The binder, a nanobody, covers a patch of a DUF427 domain-containing protein from Alphaproteobacteria. The patch is made of a proline-rich loop, the strand that follows it, a second strand and a short helix with its flanking loops.

Target sequence: MQGGKQPGPDHPITLEPTNSKVIVRIGSTIVAESSDALLLRETSHQPVFYIPRSDVMMDCLKRSATRTHCPYKGDASYFSVDGGTKDIAWSYVDPFDHMNAIKAYLAFYPDRVDAIETVPM

Starting binder: QVQLQESGGGLVQAGGSLRLSCAASGNVSRILESGWYRQAPGKEREFVASIYRNGITDYADSVKGRFTISRDNAKNTVYLQMNSLKPEDTAVYYCAVAVIVNVYNLGNFDYWGQGTQVTVSS

In silico complex, binder last:
């Protein structure tokens, strides 16, 4: 999608592959497991893992009606646990063009899942 | 560390086609973005095309519809198919890869090839 604020020295955004496998757990269920996650770093924010949709158990998730807007990334869609916790993950399905590297990836709230673990590779 | 080797450059008449290849070796699993840049004599290096790890592509306006970037993951090779070539496309073409994407800085590619000459005659 065209538009959006361009990140810059006053608001840097970087992406890098992880050296780790990332595992997201809810109860006894692994809802995501990926060696292909990207680590997003953004000014003043905690780093966030973005996980390819193919490494997420999408059948465990339900699309919610929640939407938010980031001036730098675009519009986020949200996902809830099917029959459980609301809005545990978000995704930019059609981000601004400068954020295309994370298009359709999912990110999870650490405080709304039971664990986000890293295993060194 | 990633090593890049370009091939496929040469001399071609206007209207012709070339396919450039960029073979990557070393720590290739870390690549987030692969791209092509070009530099004509006396000009600054300019963006041509890129492909992200997730398959998304981007093109300079001057090459849209004529050039196609693609990737063969089994061979760790990125291609630039160049069709309908014009004398203005004459340049040294450089392959480049990023293992960290900095979305506000165009020259933020981490590894660069040596370049391959493309010459388009009238």
């Amino acid at each position: 999608m065209q538009g959006g604020k361009q990140p810059g020295p006053d608001h840097p955004i970087t992406l890098e592959p992880t050296n780790s496998k990332v595992i997201v757990r809810i109860g006894s269920t692994i809802v995501a497991e990926s060696s292909d996650a990207l680590l997003l770093r953004e000014t003043s924010h905690q780093p966030v893992f973005y996980i390819p949709r193919s490494d997420v158990m999408m059948d465990c998730l339900k699309r919610s009606a929640t939407r938010t807007h980031c001036p730098y990334k675009g519009d986020a869609s949200y996902f809830s646990v099917d029959g459980g916790t609301k809005d545990i993950a978000w995704s930019y399905v059609d981000p601004f063009d400068h954020m295309n590297a994370i298009k359709a990836y999912l990110a999870f709230y650490p405080d709304r899942v039971d664990a986000i673990e890293t295993v060194p590779m | 560390q990633v090593q890049l080797q370009e091939s496929g450059g040469g001399l071609v008449q206007a209207g012709g086609s070339l396919r450039l290849s960029c073979a990557a070796s070393g720590n290739v699993s870390r690549i987030l973005e692969s791209g092509w840049y070009r530099q004509a004599p006396g000009k600054e290096r300019e963006f041509v095309a890129s492909i992200y790890r997730n398959g998304i592509t981007d093109y300079a306006d001057s090459v849209k519809g004529r050039f196609t970037i693609s990737r063969d993951n089994a061979k760790n090779t990125v291609y630039l198919q160049m069709n309908s070539l014009k004398p203005e496309d004459t340049a040294v073409y450089y392959c480049a890869v990023a293992v960290i994407v900095n979305v506000y800085n165009l020259g933020n590619f981490d590894y660069w090839g040596q370049g391959t000459q493309v010459t388009v005659s009238s």

All structures and binding outcomes here are computed rather than measured. Numbering runs sequentially along each chain and follows no antibody scheme. Residues are the binder's unless marked as the target's. Each mutant is built on and compared with the baseline, the best design so far.

Does the Y52A + N54W mutant lose affinity for the target?

Prediction: Yes, a great deal. In the baseline's CDR2, Y52 rests against target A101, and N54 hydrogen-bonds to the backbone of target N100 and A101. The mutant has no reliable pose. Losing the ring or swapping a small amide for a bulky indole could each be responsible.

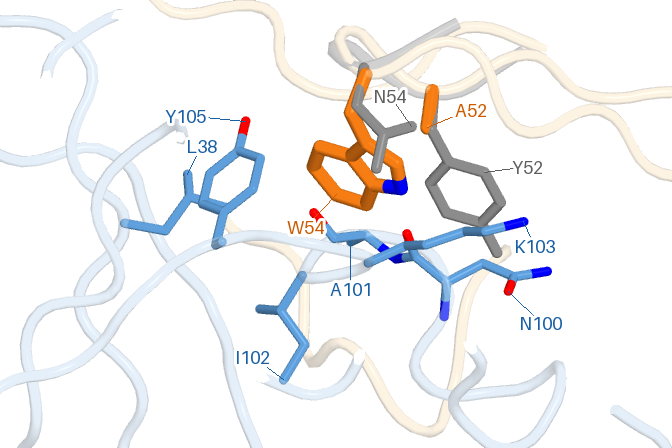
Y52A + N54W near target N100 and A101, with old side chains gray, new ones orange and target residues blue. These views use one predicted model apiece and draw its polar contacts as dashes; the discussion ignores those that don't recur across predictions.

Is N54R + V99I bad news for binding?

Prediction: Yes, it's bad news. Arginine may be too long to reproduce the backbone bonds of N54, while V99, in CDR3, only grazes target L15, E16 and P17. Without a dependable model of the complex, neither edit can be singled out.

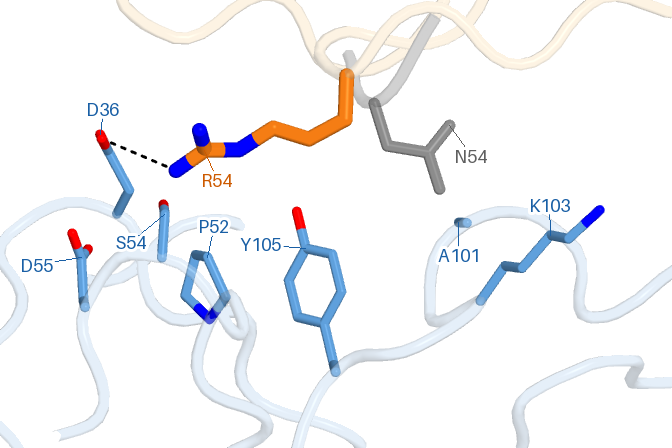
N54R near target A101, K103 and Y105.

In which direction does Y52T + I100R shift affinity?

Prediction: Sharply downward. Threonine shortens the side chain that meets target A101, and arginine puts a charge where CDR3's I100 brushes target T14, L15 and E16. The binder's placement becomes uncertain, and either change could be the cause.

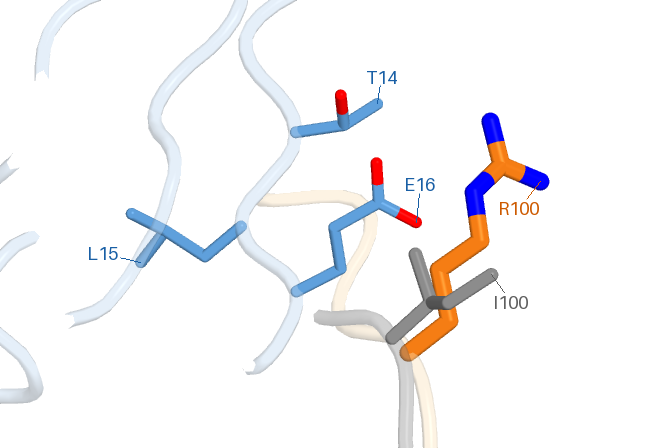
I100R beside target T14, L15 and E16.

Does N102I + Y104F make this a better binder?

Prediction: No, a much worse one. In CDR3, N102 lies against target T14, and Y104 covers target P7, G8, P9 and P12. Both edits remove polar groups, although phenylalanine keeps a ring suited to prolines. No trustworthy pose emerges to show what fails.

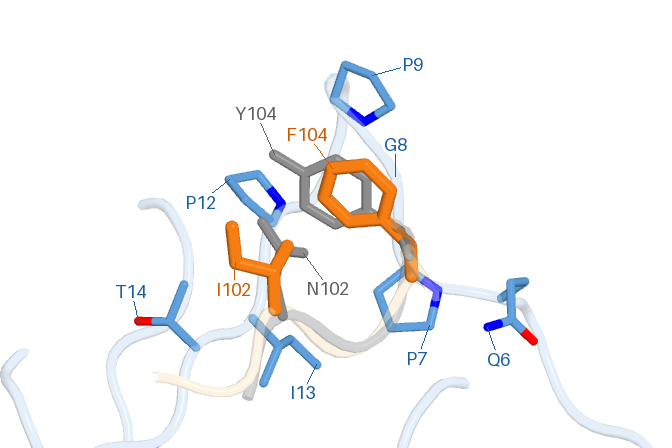
N102I + Y104F with target P7, P9, P12 and T14.

Is R30Y + Y104Q a gain or a loss for binding?

Prediction: Seemingly a large loss. R30, in CDR1, hydrogen-bonds to target N19 and the backbone of target P17. Tyrosine replaces that flexible donor, while glutamine takes the aromatic face away from the target's prolines. Either might explain why the mutant finds no convincing pose.

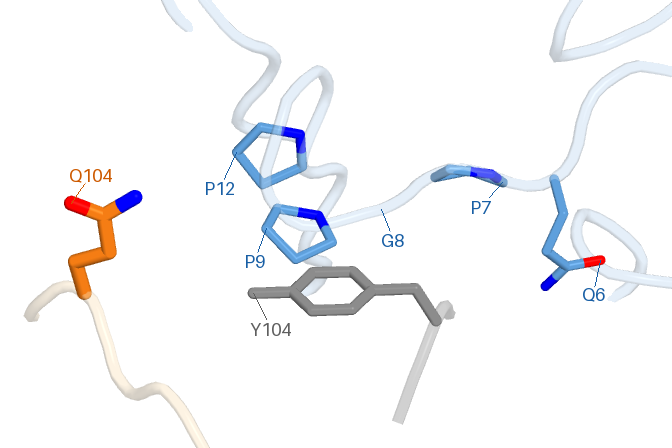
Y104Q beside target P7, G8, P9 and P12.

Does the I100D mutant lose affinity?

Prediction: Yes, heavily. I100 makes only glancing contact with the target strand, yet this single edit leaves the complex poorly defined. Aspartate may be repelled by target E16, or isoleucine may help CDR3 hold its shape.

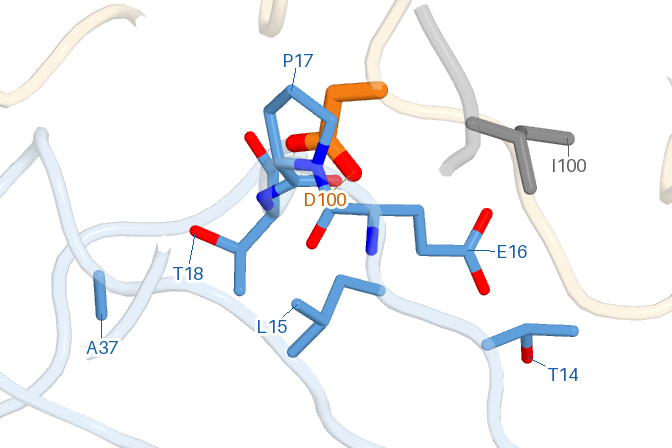
I100D near target T14, L15 and E16.

Is V101T bad news for binding?

Prediction: Yes, very bad news. V101, in CDR3, forms a backbone-to-backbone hydrogen bond with target L15, and the mutant cannot be placed with confidence. Threonine has nearly the shape of valine but trades a methyl for a hydroxyl, which suggests that this site needs a nonpolar side chain.

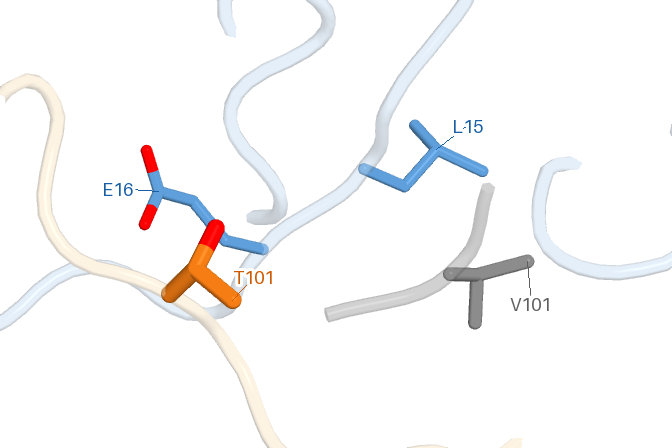
V101T beside target L15 and E16.

Which way does R53N + V101I move affinity?

Prediction: Upward; affinity likely rises. In CDR2, R53 gives up its salt bridge with target D36, and asparagine finds no lasting partner. I101 keeps the backbone bond to target L15 and adds nonpolar bulk. New packing appears between Y52 and target N100, N54 and target Y105, and I100 and target E16. The binder may sit more snugly, though the credit belongs to the pair. Both edits enter the baseline.

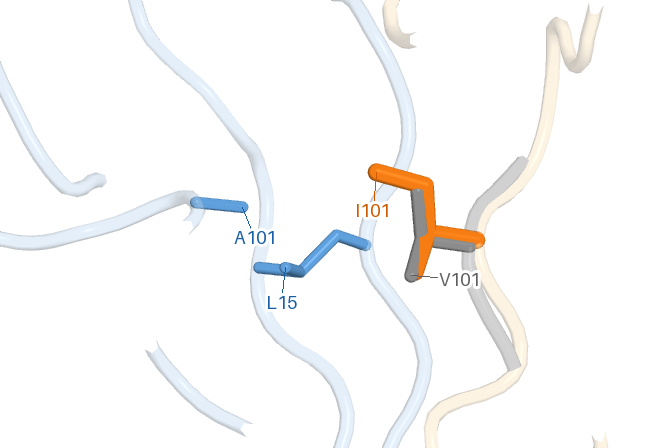
V101I with target L15 and A101.

Does N54L + V99N improve the binder?

Prediction: No, it makes it far worse. Leucine is close to asparagine in size but has no amide to bond with the backbone of target N100 and A101. V99N also puts a polar group at a nonpolar position on the interface's edge. No reliable pose remains to separate the two effects.

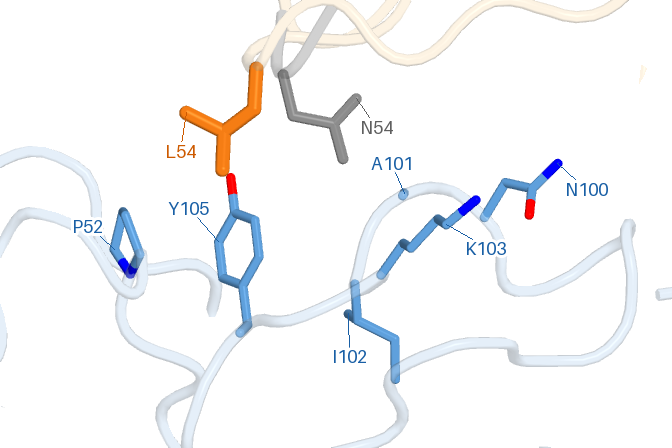
N54L near target N100, A101 and Y105.

Does R30N + Y104F amount to a gain or a loss?

Prediction: Seemingly neither; a wash. N30 still touches target P17 but loses the hydrogen bond to target N19. F104 covers target P7, G8 and P9 just as tyrosine does. The hydroxyl therefore looks dispensable, which casts suspicion on N102I in the earlier pairing, although that used a different baseline. Neither edit is kept.

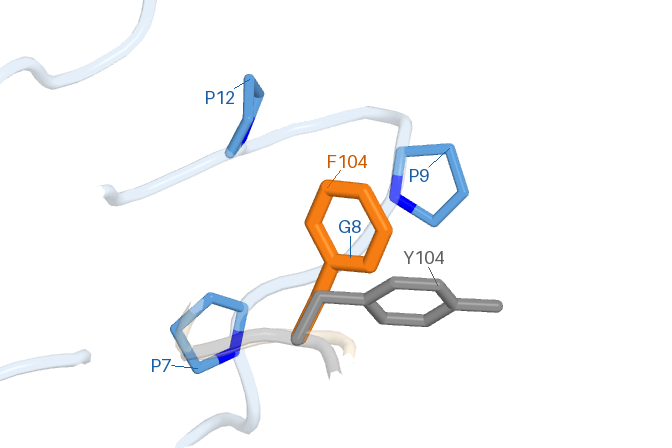
Y104F against target P7, G8, P9 and P12.

Does the Y52R mutant lose affinity?

Prediction: Yes, affinity is lost. Tyrosine lies against target N100 and A101, whereas arginine hydrogen-bonds to the first and still touches the second. Elsewhere, I100 loses its packing on target E16. The new bond apparently fails to make up for the lost packing.

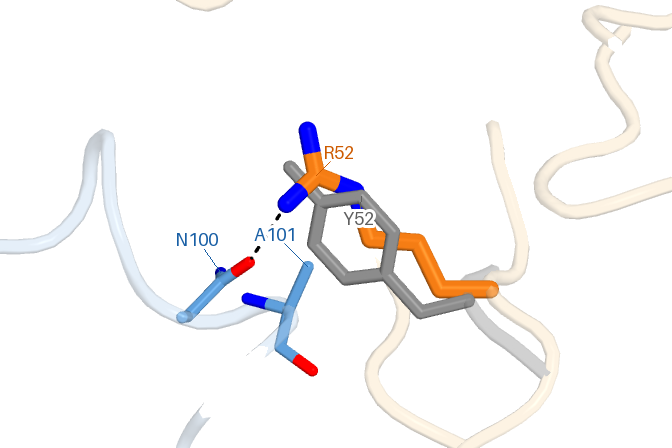
Y52R beside target N100 and A101.

Is Y52K + V103F bad news for binding?

Prediction: No, it's good news. In CDR3, V103 contacts target P7, I13, H98 and M99. Phenylalanine keeps all of these and the backbone bond to target I13, and also reaches target T14, L15 and A101. K52 replaces the tyrosine's packing on target N100 with a hydrogen bond and stays against target A101. The gain comes despite L32 losing contact with target L38, and I100 with target E16.

Since arginine makes similar contacts at 52 without benefit, the ring filling a largely nonpolar pocket is the likelier cause, but neither edit is tested alone. Both join the baseline.

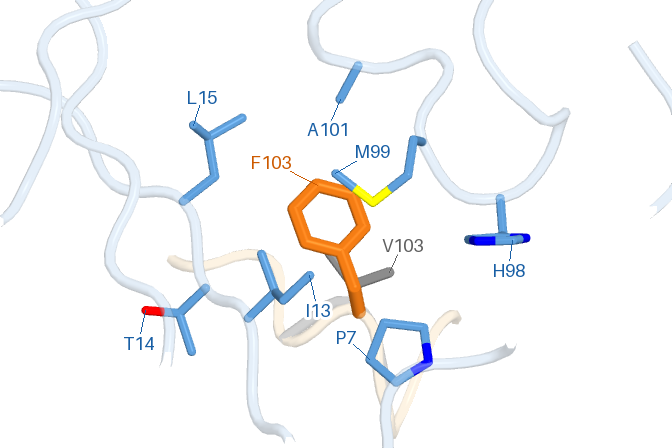
V103F among target P7, I13, T14, L15, H98, M99 and A101.

In which direction does K52I + I56P push affinity?

Prediction: Steeply downward. I52 touches target N100 and A101 but cannot form the lysine's hydrogen bond. Further along CDR2, P56 retains the isoleucine's contact with target N100 and loses the one with target K103. Proline also restricts the backbone, so a change in loop shape may contribute.

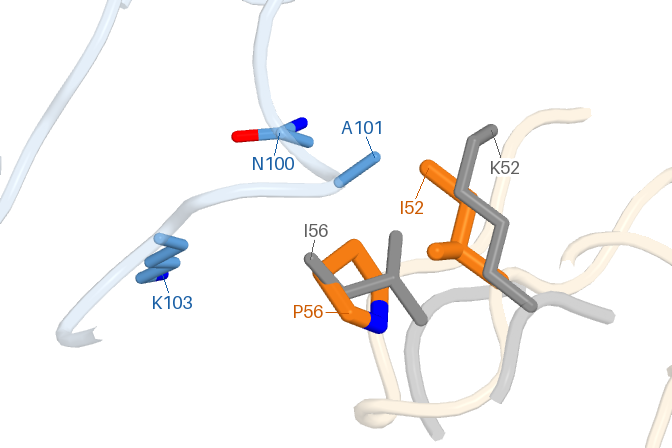
K52I + I56P near target N100, A101 and K103.

Does N54D + F103L make this a better binder?

Prediction: No, a far worse one. Aspartate keeps the shape of N54 but cannot donate a side-chain hydrogen bond to the target backbone. Leucine offers less surface than the ring of F103. The pose becomes unreliable, and the edits' shares of the loss are unknown.

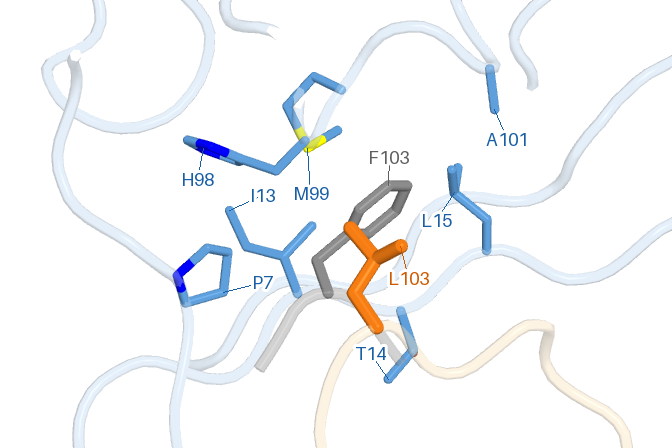
F103L among target P7, I13, L15, H98 and M99.

Is N53R a gain or a loss for binding?

Prediction: Seemingly a gain. N53 has no persistent contact, while the restored arginine lies against target L38. The original salt bridge with target D36 does not reappear, so the benefit plausibly comes from packing by the long side chain. This also hints that V101I drove the earlier paired gain. R53 returns to the baseline.

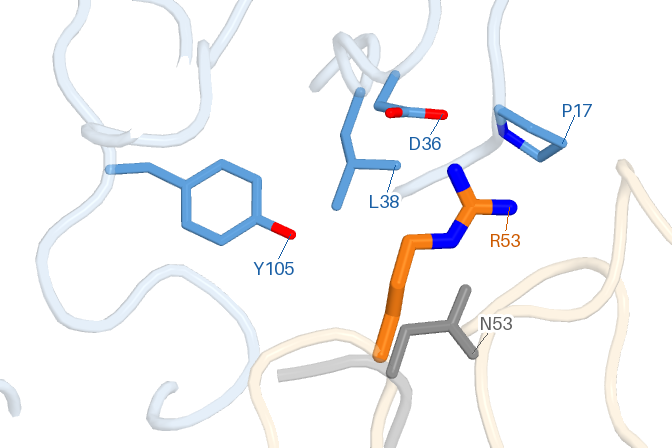
N53R near target D36, L38 and Y105.

Does the N54D + Y104R mutant lose affinity?

Prediction: Yes, severely. N54 again gives up the amide that bonds to the target backbone, and a charged chain replaces the ring on target P7, G8 and P12. No credible pose results. Every mutant altering N54 fares worse, though each carries a second edit.

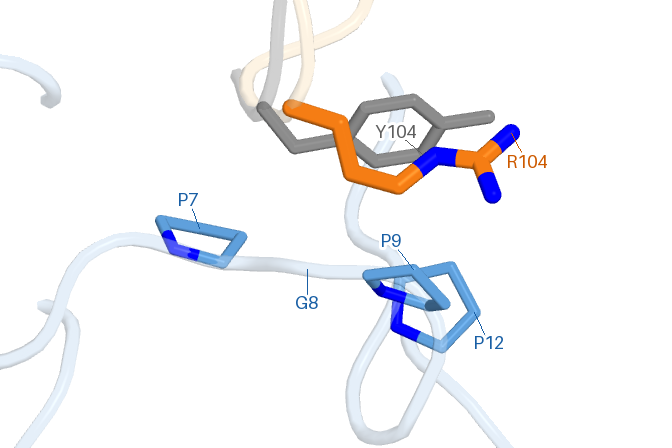
Y104R beside target P7, G8, P9 and P12.

Is R53S bad news for binding?

Prediction: Yes, binding suffers. Serine loses the arginine's contact with target L38 and only skims target Y105. Like asparagine, it seems too short to pack here.

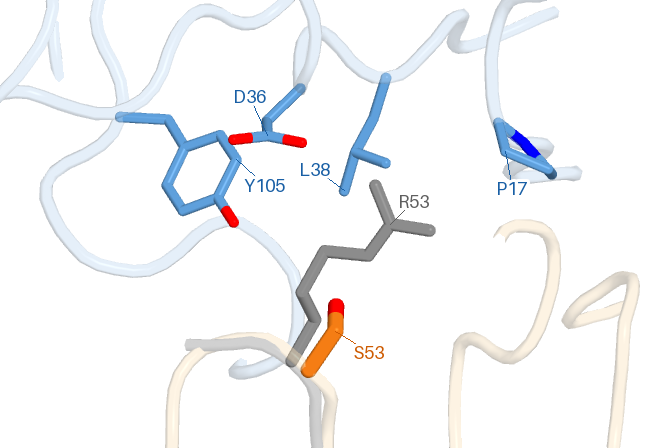
R53S near target D36, L38 and Y105.

Which way does R53W + L106F shift affinity?

Prediction: Far downward. W53 keeps the contact with target L38 and adds target L15 and A101, while F106, in CDR3, meets target H98 as leucine does. However, K52 loses its bond to target N100 and its contact with target A101, and N54 loses its bond to the backbone of target N100. The indole may wedge CDR2 away from the helix, although L106F could contribute.

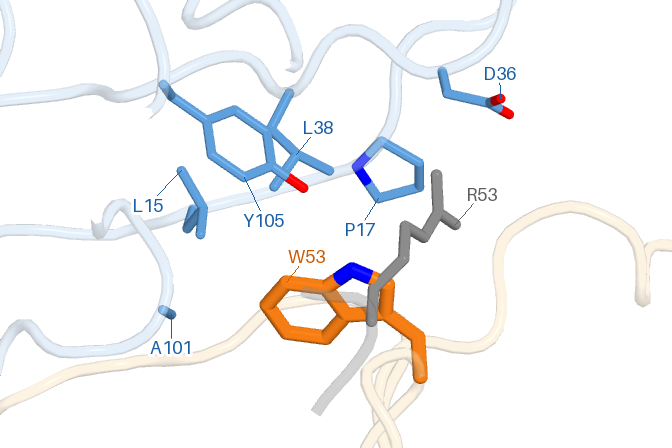
R53W among target L15, L38, A101 and Y105.

The best design is the baseline reached with N53R. It differs from the start by Y52K + V101I + V103F and is predicted to bind far better, with a confidently modelled interface.

Final binder: QVQLQESGGGLVQAGGSLRLSCAASGNVSRILESGWYRQAPGKEREFVASIKRNGITDYADSVKGRFTISRDNAKNTVYLQMNSLKPEDTAVYYCAVAVIINFYNLGNFDYWGQGTQVTVSS

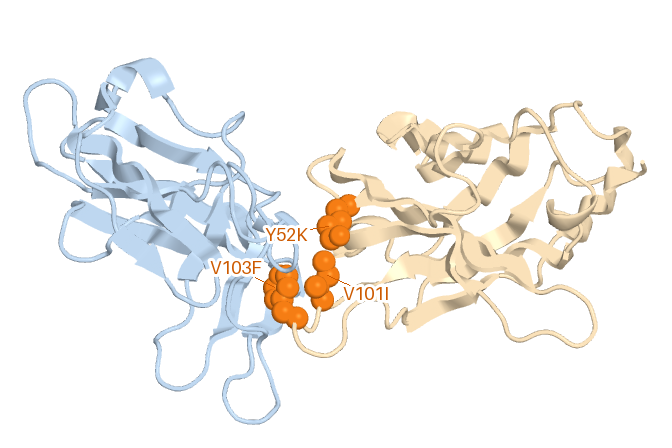
The final complex, with the target pale blue, the binder pale orange and side chains that differ from the start as orange spheres.

Against this target, the predictions favor a CDR3 whose backbone pairs with target I13 and L15. They prefer nonpolar isoleucine at 101, phenylalanine at 103 to fill the pocket between strand and helix, and an aromatic ring at 104 over the prolines. In CDR2, they favor arginine at 53 for its reach to target L38 and, on evidence from paired edits, lysine at 52, asparagine at 54 and isoleucine at 56 along the helix. The hydrogen bond from R30 in CDR1 appears less important.

The predictions argue against charge at 100, threonine at 101, arginine at 52 and short side chains at 53. More tentatively, they discourage proline at 56, non-aromatic residues at 104, and added bulk that costs CDR2 its hydrogen bonds to the target helix.